A tyrosine on a helix near the end of the chain is a landmark of the binding site on bacterial ribosome-binding factor A, a site that spans helices, strands and loops. The binder is a nanobody, whose three variable loops are CDR1, CDR2 and CDR3.

Target sequence: METTRQNKISRLLQKELSEIFLLQTKAMPGILISVSAVRISPDMSIARVYLSVFPSEKAEEMVKNINENMKSIRFELGTRVRHQLRIIPELKFFVDDSLDYIEKIDSLLK

Starting nanobody: QVQLVESGGGMVQPGGSLRLSCAASGFTFDNYFDAWVRRAPGKGPEWVSTIFQVLGPTWYADSVKGRFTISRDNAKNTLYLQMNSLKPEDTALYYCARRTIDFDGDEPRTRFYWGQGTQVTVSS

Co-folded model of the target and the binder:
């Protein structure tokens, strides 16, 4: 269970990272990247970032590319939160495949 | 007990409008997104639209783009679907759905909740 401080930091990171990806995808018509969740480690050294990608077929490729550019993304994050955090965690990005559950709704409704 | 309750369905003529509501209660998680899914007679479920919690980005199926608008009122914990320029093929049982995520240690645990649906019928 995350502490109150961890929860506040996770919500801050989720908001700021969501804005970063919204801006980056403006130049990519037909692509949406949203931050579904952020889990920060207890020592705040690593933040695990779960991304929902539309269309879902591009999710693994996009997340791989995002991880390869983590340092650039982390730098942008740092400029946004420098007044609130002294140490910016390393970022690890993961696919959130929860949107595939839309296809599974039929089986749940039966 | 978590609950999603849809309302606002009914019968409307082609070209008309309806606004669906989905009241959410009992949820304690901050991490979720919401969706509308519909099931036409004799067909499987069709995803309609999604709205994400943070900043509220939205996404729509091609069949409803430009006609439907998803929105959310966080103060009322209510999801909406404004449906304009309705067509007979929009006739369906409309479900709202919420996907939540929490963590057991570092492992994400996702759950998908849905209501019982509200009927929309578009006919002359």
């Amino acid at each position: 269970m995350e502490t109150t401080r961890q929860n506040k930091i996770s919500r801050l990171l989720q908001k700021e990272l969501s804005e970063i990806f919204l801006l980056q995808t403006k130049a990519m018509p037909g692509i949406l990247i949203s931050v579904s969740a952020v889990r920060i480690s207890p020592d705040m050294s690593i933040a695990r970032v779960y991304l929902s990608v539309f269309p879902s077929e591009k999710a693994e490729e996009m997340v791989k590319n995002i991880n390869e550019n983590m340092k650039s993304i982390r730098f942008e994050l740092g400029t946004r939160v420098r007044h609130q955090l002294r140490i910016i965690p390393e970022l690890k990005f993961f696919v959130d495949d929860s949107l595939d559950y839309i296809e599974k709704i039929d089986s749940l409704l039966k | 007990q978590v609950q999603l309750v849809e309302s606002g369905g009914g019968m409307v003529q082609p070209g008309g409008s309806l606004r669906l509501s989905c009241a959410a209660s009992g949820f304690t998680f901050d991490n979720y997104f919401d969706a509308w899914v519909r099931r036409a007679p004799g067909k499987g479920p069709e995803w309609v639209s999604t709205i994400f919690q943070v900043l509220g980005p939205t996404w729509y199926a091609d069949s409803v783009k430009g006609r439907f608008t998803i929105s959310r009122d966080n103060a009322k914990n209510t999801l909406y679907l404004q449906m304009n320029s309705l067509k007979p093929e929009d006739t369906a049982l409309y479900y709202c759905a919420r996907r939540t995520i929490d963590f057991d240690g570092d492992e994400p645990r996702t759950r998908f909740y849905w209501g019982q649906g509200t009927q929309v019928t578009v006919s002359s």

All structures and binding effects here are computed, not measured. Residues are numbered sequentially along each chain, not by an antibody scheme. Each variant is built from the best design so far and compared with it, and only improvements are carried forward.

## Variant 1

Problem: What happens with arginine in place of Phe112 in the binder's CDR3?

Solution: Predicted binding is weaker. Neither the starting design nor this variant can be placed reliably on the target, so contacts cannot explain the difference.

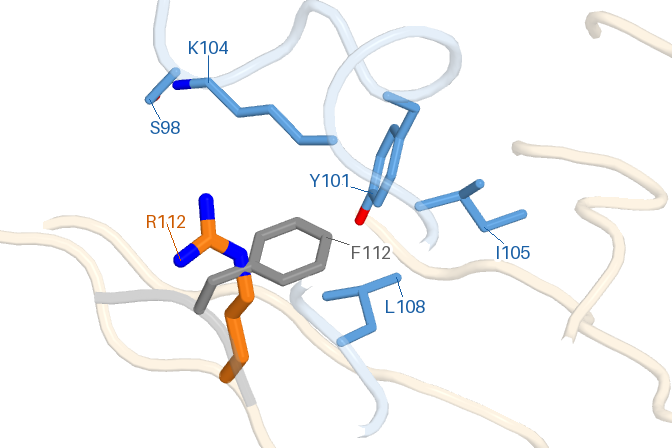
Arginine (orange, new) in place of Phe112 (gray, old), with target residues in blue, including Tyr101 and Ile105. These views use one predicted model apiece and draw its polar contacts as dashes; only those that persist from model to model count as bonds in the text.

## Variant 2

Problem: How does tryptophan in place of Pro57, in CDR2, fare?

Solution: The predicted effect is negative. A bulky ring replaces a residue that restrains the backbone, but with both binding orientations uncertain, the cause remains open.

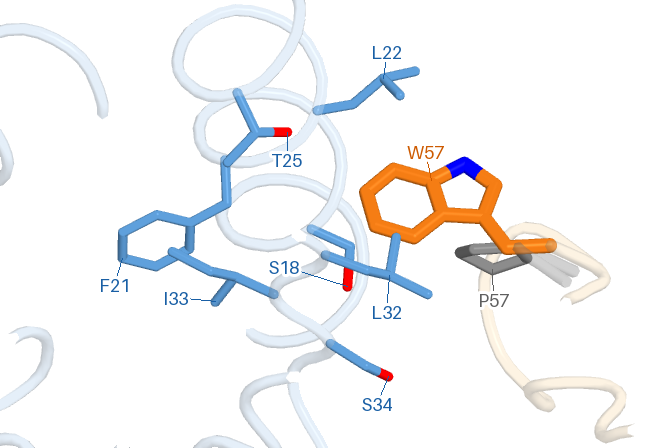
Tryptophan in place of Pro57, with target Phe21, Leu22 and Leu32.

## Variant 3

Problem: CDR1 receives phenylalanine in place of Asn31. What follows?

Solution: Predicted binding is stronger, making this the best design so far. The nanobody now has a well-defined placement, with Phe31 against target Arg11, Gln14, Ala37 and Val38. The ring probably covers this patch of helix and strand better than a small polar amide can.

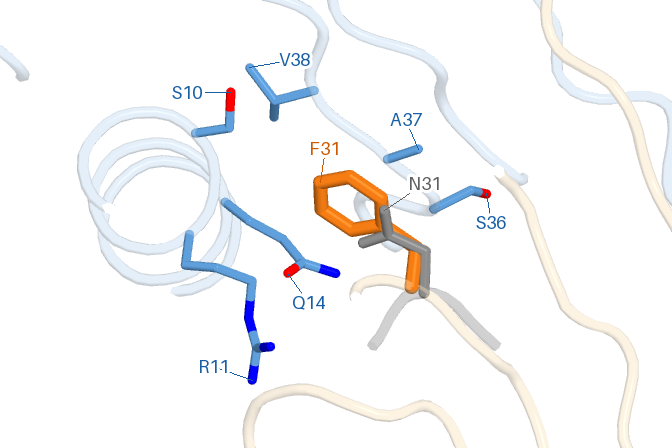
Phenylalanine in place of Asn31, with target Arg11, Gln14, Ala37 and Val38.

## Variant 4

Problem: What does asparagine in place of Val54 do in CDR2?

Solution: It makes predicted binding much weaker. Val54 rests on target Gln14, Lys15 and Ser18, whereas the variant has no dependable placement. Valine may fit against the carbon portions of these polar helix residues, where an amide would need hydrogen-bond partners.

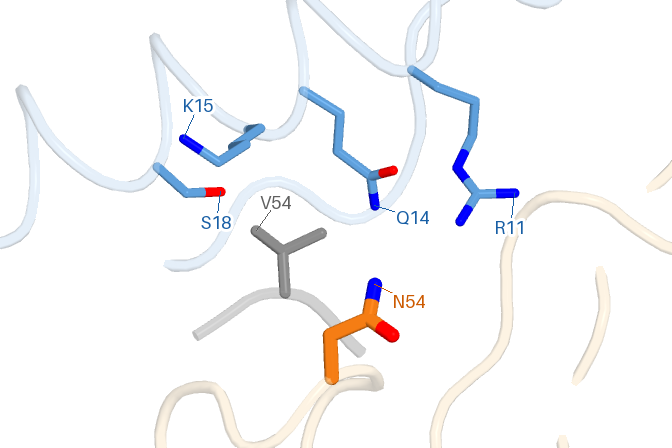
Asparagine in place of Val54, overlaid on the earlier design's pose, with target Gln14, Lys15 and Ser18.

## Variant 5

Problem: What is the effect of arginine in place of Pro108 in CDR3?

Solution: The predicted effect is positive, and the substitution is kept. Arginine preserves proline's contact with target Tyr50 and adds a salt bridge to target Asp96, a likely source of the gain. Elsewhere, binder Trp47 comes to rest on target Leu99.

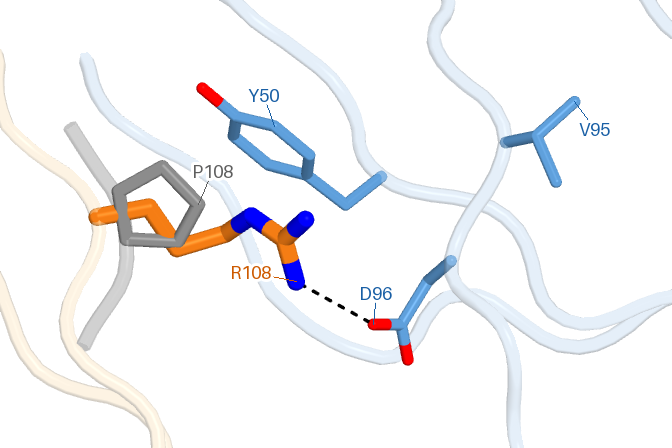
Arginine in place of Pro108, with target Tyr50, Val95 and Asp96.

## Variant 6

Problem: CDR1 takes glutamate in place of Asp30 and glutamine in place of Phe33. How does the pair fare?

Solution: Predicted binding is stronger, so both are carried forward. Asp30 has no lasting contact, while the longer glutamate reaches target Arg11 and forms a salt bridge. Gln33 gives up phenylalanine's packing on target Ser98 and Tyr101 and only grazes target Ser36. Binder Arg99 gains contact with target Ser98, and binder Asp106 loses its salt bridge to target Arg48. Neither substitution can be credited alone.

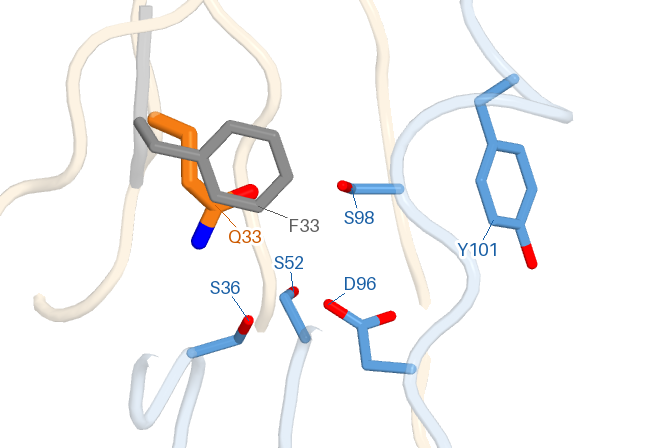
Glutamine in place of Phe33, with target Ser36, Ser98 and Tyr101.

## Variant 7

Problem: What comes of tryptophan in place of Arg108 in CDR3?

Solution: The predicted effect is strongly negative. Tryptophan lies against target Tyr50 and Asp96 but cannot form arginine's salt bridge, which suggests that charge matters here. Binder Arg99 also loses its packing on target Ser98, and new hydrogen bonds from binder Gln33 to target Ser36 and Ser52 do not compensate.

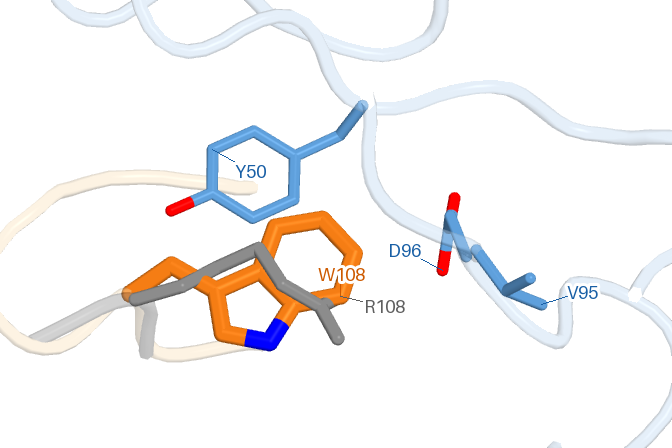
Tryptophan in place of Arg108, with target Tyr50, Val95 and Asp96.

## Variant 8

Problem: How does the design respond to glutamine in place of Arg99 in CDR3?

Solution: Predicted binding is far weaker. Arginine forms a salt bridge with target Asp96 and lies against target Ser98 and Tyr101. Glutamine keeps only Ser98, adding a hydrogen bond to it. A shorter, neutral side chain seems a poor match for this acidic loop.

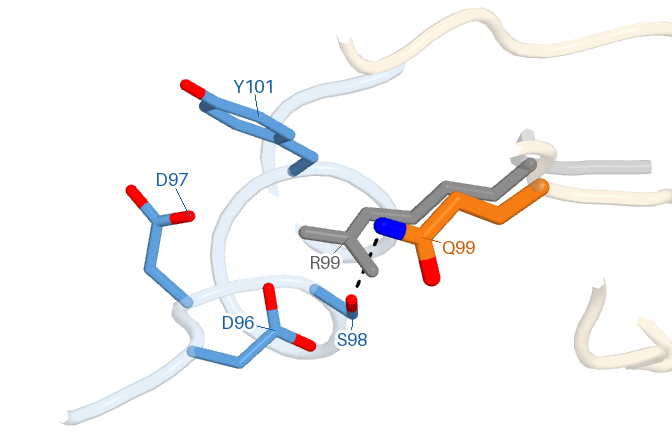
Glutamine in place of Arg99, with target Asp96, Ser98 and Tyr101.

## Variant 9

Problem: What about tyrosine in place of Arg99?

Solution: Predicted binding is weaker. Tyrosine meets target Ser98 and Leu99 but loses the Asp96 salt bridge and the Tyr101 contact. Packing shifts elsewhere, and binder Asp106 and Arg108 gain salt bridges to target Arg48 and Asp97, respectively. These may explain why the penalty is smaller than with glutamine.

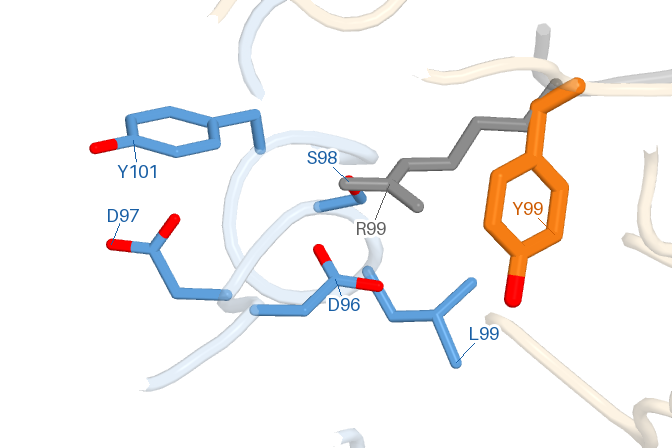
Tyrosine in place of Arg99, with target Asp96, Ser98 and Leu99.

## Variant 10

Problem: What results from tryptophan in place of Gln33 (CDR1) with glutamate in place of Gln53 (CDR2)?

Solution: The pair has a large negative predicted effect. Position 33 trades a faint touch on target Ser36 for packing and a hydrogen bond with target Ser98. Position 53 swaps a hydrogen bond to target Gln14 for a salt bridge to target Arg11. Binder Glu30 loses its own bridge to Arg11, perhaps through competition, while binder Trp47 and Val54 lose target Leu99 and Ser18, respectively. The two effects cannot be separated.

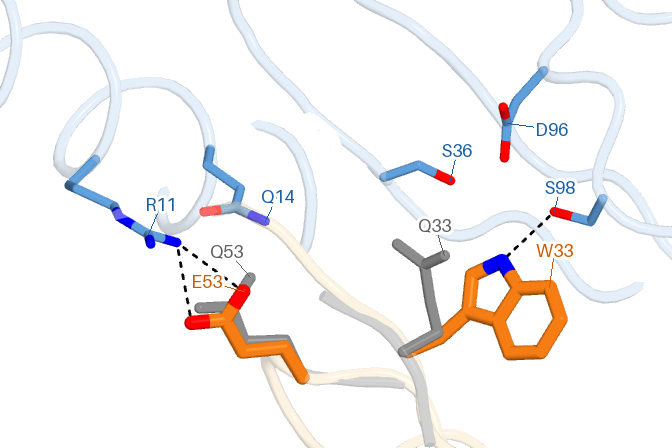
Tryptophan in place of Gln33 and glutamate in place of Gln53, with target Arg11, Gln14, Ser36 and Ser98.

## Variant 11

Problem: CDR2 receives isoleucine in place of Thr58. Which way does the prediction move?

Solution: Predicted binding is weaker. Threonine just brushes target Leu32, and isoleucine makes no consistent contact. Binder Val54 loses target Ser18, so the loop may shift, but direct contacts explain little.

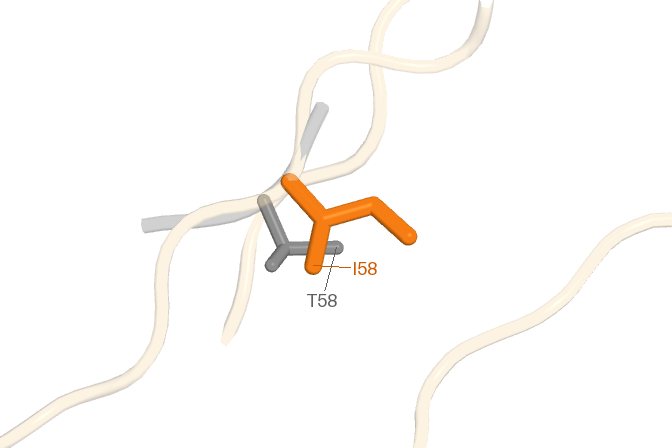
Isoleucine in place of Thr58, with no target residue near enough to draw.

## Variant 12

Problem: How do histidine in place of Leu55 (CDR2) and leucine in place of Phe103 (CDR3) fare together?

Solution: Predicted binding is much weaker. Histidine replaces packing on target Ser18 and Glu19 with a hydrogen bond to Glu19. Leu103 retains phenylalanine's target partners, Ala37, Val38, Arg39 and Tyr50, and adds a backbone hydrogen bond to Arg39. Among other shifts, binder Arg99 loses its packing on target Ser98. Reduced nonpolar burial at either position could be responsible.

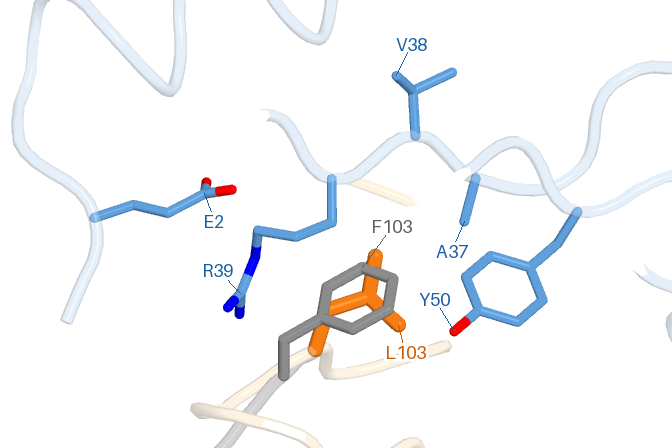
Leucine in place of Phe103, with target Ala37, Val38, Arg39 and Tyr50.

## Variant 13

Problem: What happens with leucine in place of Phe112 in CDR3?

Solution: The predicted effect is positive, and this becomes the best design so far. Phenylalanine has no stable target contact, whereas leucine settles against target Tyr101 and Ile105. A compact nonpolar side chain apparently suits this helix better than a rigid ring or the charged arginine tried on the starting design.

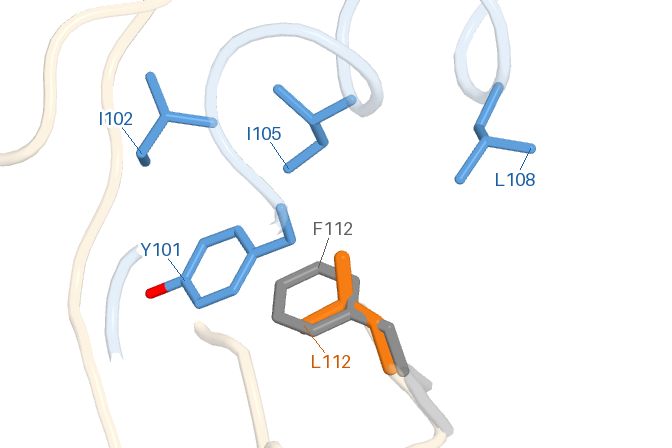
Leucine in place of Phe112, with target Tyr101 and Ile105.

## Variant 14

Problem: What follows from tyrosine in place of Trp59 (CDR2) plus valine in place of Phe103 (CDR3)?

Solution: Predicted binding is far weaker, and the placement becomes uncertain. Beforehand, Trp59 covers target Gly30, Leu32 and Phe54, and Phe103 covers target Ala37 through Arg39 and Tyr50. Shrinking both may loosen two anchors, though this variant cannot apportion the loss.

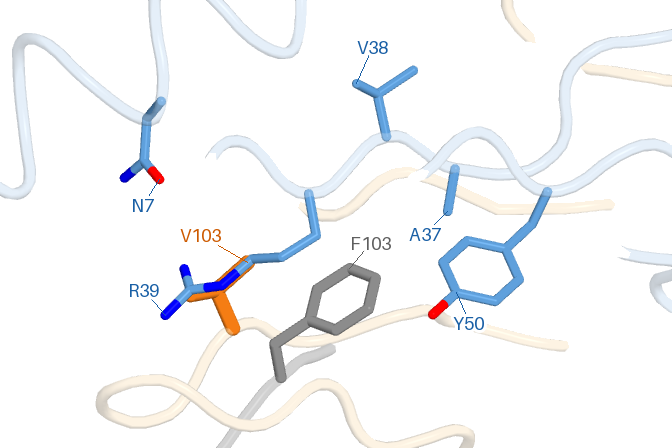
Valine in place of Phe103, overlaid on the earlier design's pose, with target Ala37, Val38, Arg39 and Tyr50.

## Variant 15

Problem: What does tyrosine in place of Trp59 do alone?

Solution: Its predicted effect is strongly negative, even with binder Phe103 intact. Tyrosine keeps target Leu32 and Phe54, loses Gly30, and gains Leu99 and a hydrogen bond to Ser34. Binder Phe52 leaves target Leu32 and Phe54 for Ser36, and binder Trp47 loses target Leu99. The larger tryptophan probably organizes its aromatic neighbors.

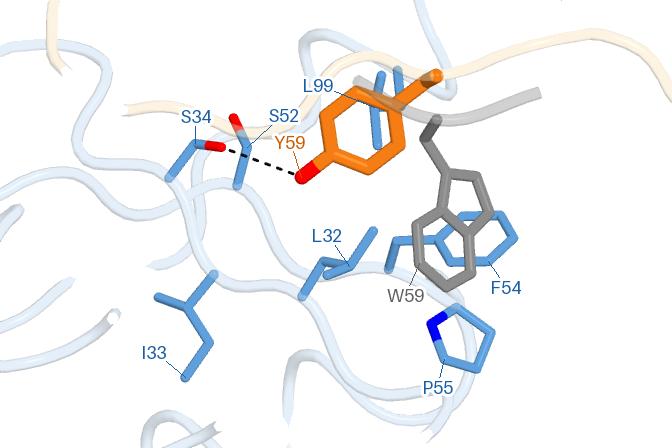
Tyrosine in place of Trp59, with target Leu32, Ser34, Phe54 and Leu99.

## Variant 16

Problem: What is the effect of serine in place of Glu30 (CDR1) with tryptophan in place of Arg108 (CDR3)?

Solution: Predicted binding is much weaker, and no reliable orientation emerges. The replaced residues form salt bridges with target Arg11 and Asp96, respectively, which neutral side chains cannot reproduce. Trp108 alone is very costly in variant 7, so serine's share is unknown.

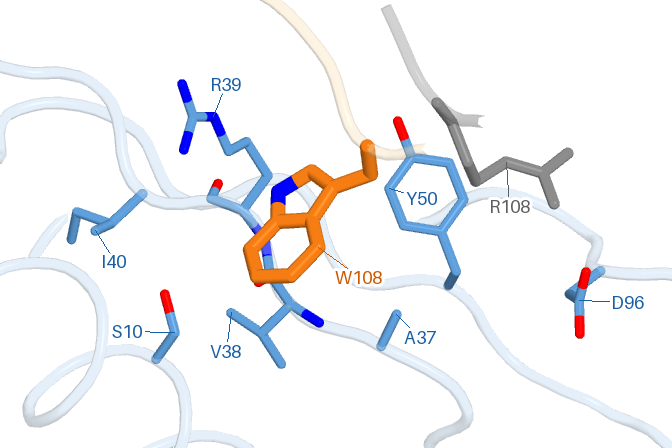
Tryptophan in place of Arg108, overlaid on the earlier design's pose, with target Arg39, Tyr50 and Asp96.

## Variant 17

Problem: How do leucine in place of Glu30 (CDR1) and serine in place of Arg99 (CDR3) fare?

Solution: The predicted effect is large and negative. Leucine keeps glutamate's packing on target Asn7 and Arg11, but a backbone hydrogen bond replaces the salt bridge. Serine only skims target Ser98 and Leu99, giving up arginine's salt bridges to target Asp96 and Asp100, its hydrogen bond to the Asp97 backbone and its packing on Tyr101. Lost charge pairing is a plausible cause, although other contacts shift and neither substitution is isolated.

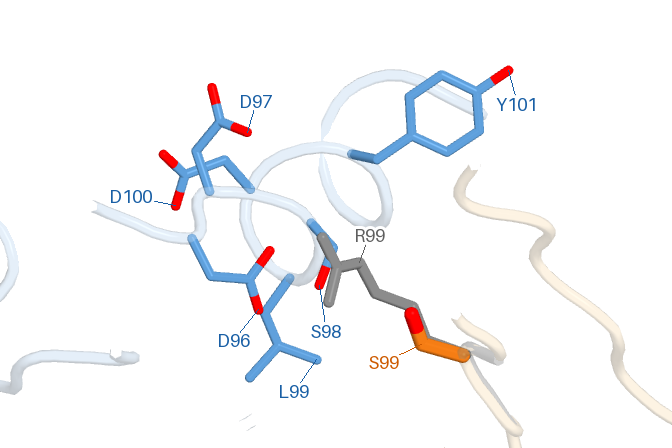
Serine in place of Arg99, with target Asp96, Ser98, Asp100 and Tyr101.

## What this target wants

Variant 13 is the best overall, with far stronger predicted binding than the start. It carries the new residues Glu30, Phe31, Gln33, Arg108 and Leu112.

Final sequence: QVQLVESGGGMVQPGGSLRLSCAASGFTFEFYQDAWVRRAPGKGPEWVSTIFQVLGPTWYADSVKGRFTISRDNAKNTLYLQMNSLKPEDTALYYCARRTIDFDGDERRTRLYWGQGTQVTVSS

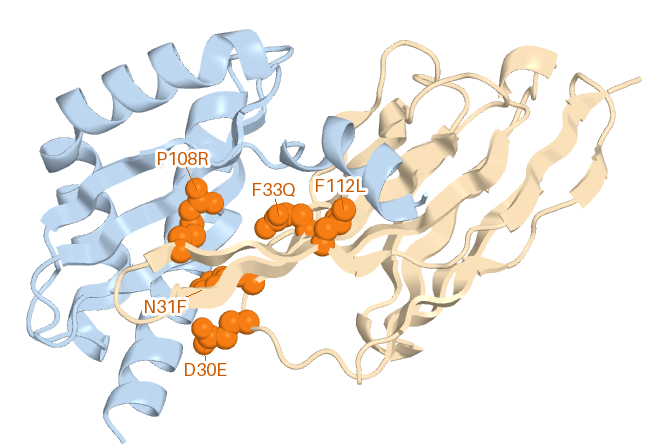
The final complex, with the target pale blue, the binder pale orange and side chains that differ from the start as orange spheres.

The predictions favor complementary charges: binder arginines at 99 and 108 facing the acidic stretch around target Asp96, and probably glutamate at 30 facing target Arg11, though that position is never changed alone.

They also favor well-fitted nonpolar side chains. Binder Phe31 and Phe103 cover the target strand at Ala37 and Val38, while binder Trp47, Phe52 and Trp59 gather around target Phe54. Compact aliphatic residues suit the helices, with binder Val54 and Leu55 beside target Ser18, and binder Leu112 on target Tyr101 and Ile105. Framework residues Val37, Pro45, Tyr95 and Trp114 extend the binder's packing along that last helix.

The predictions argue against removing either arginine's charge, making position 54 polar, shrinking Trp59 or adding bulk at 57 and 58. Extra hydrogen bonds repeatedly fail to rescue predicted binding when established packing or salt bridges are lost.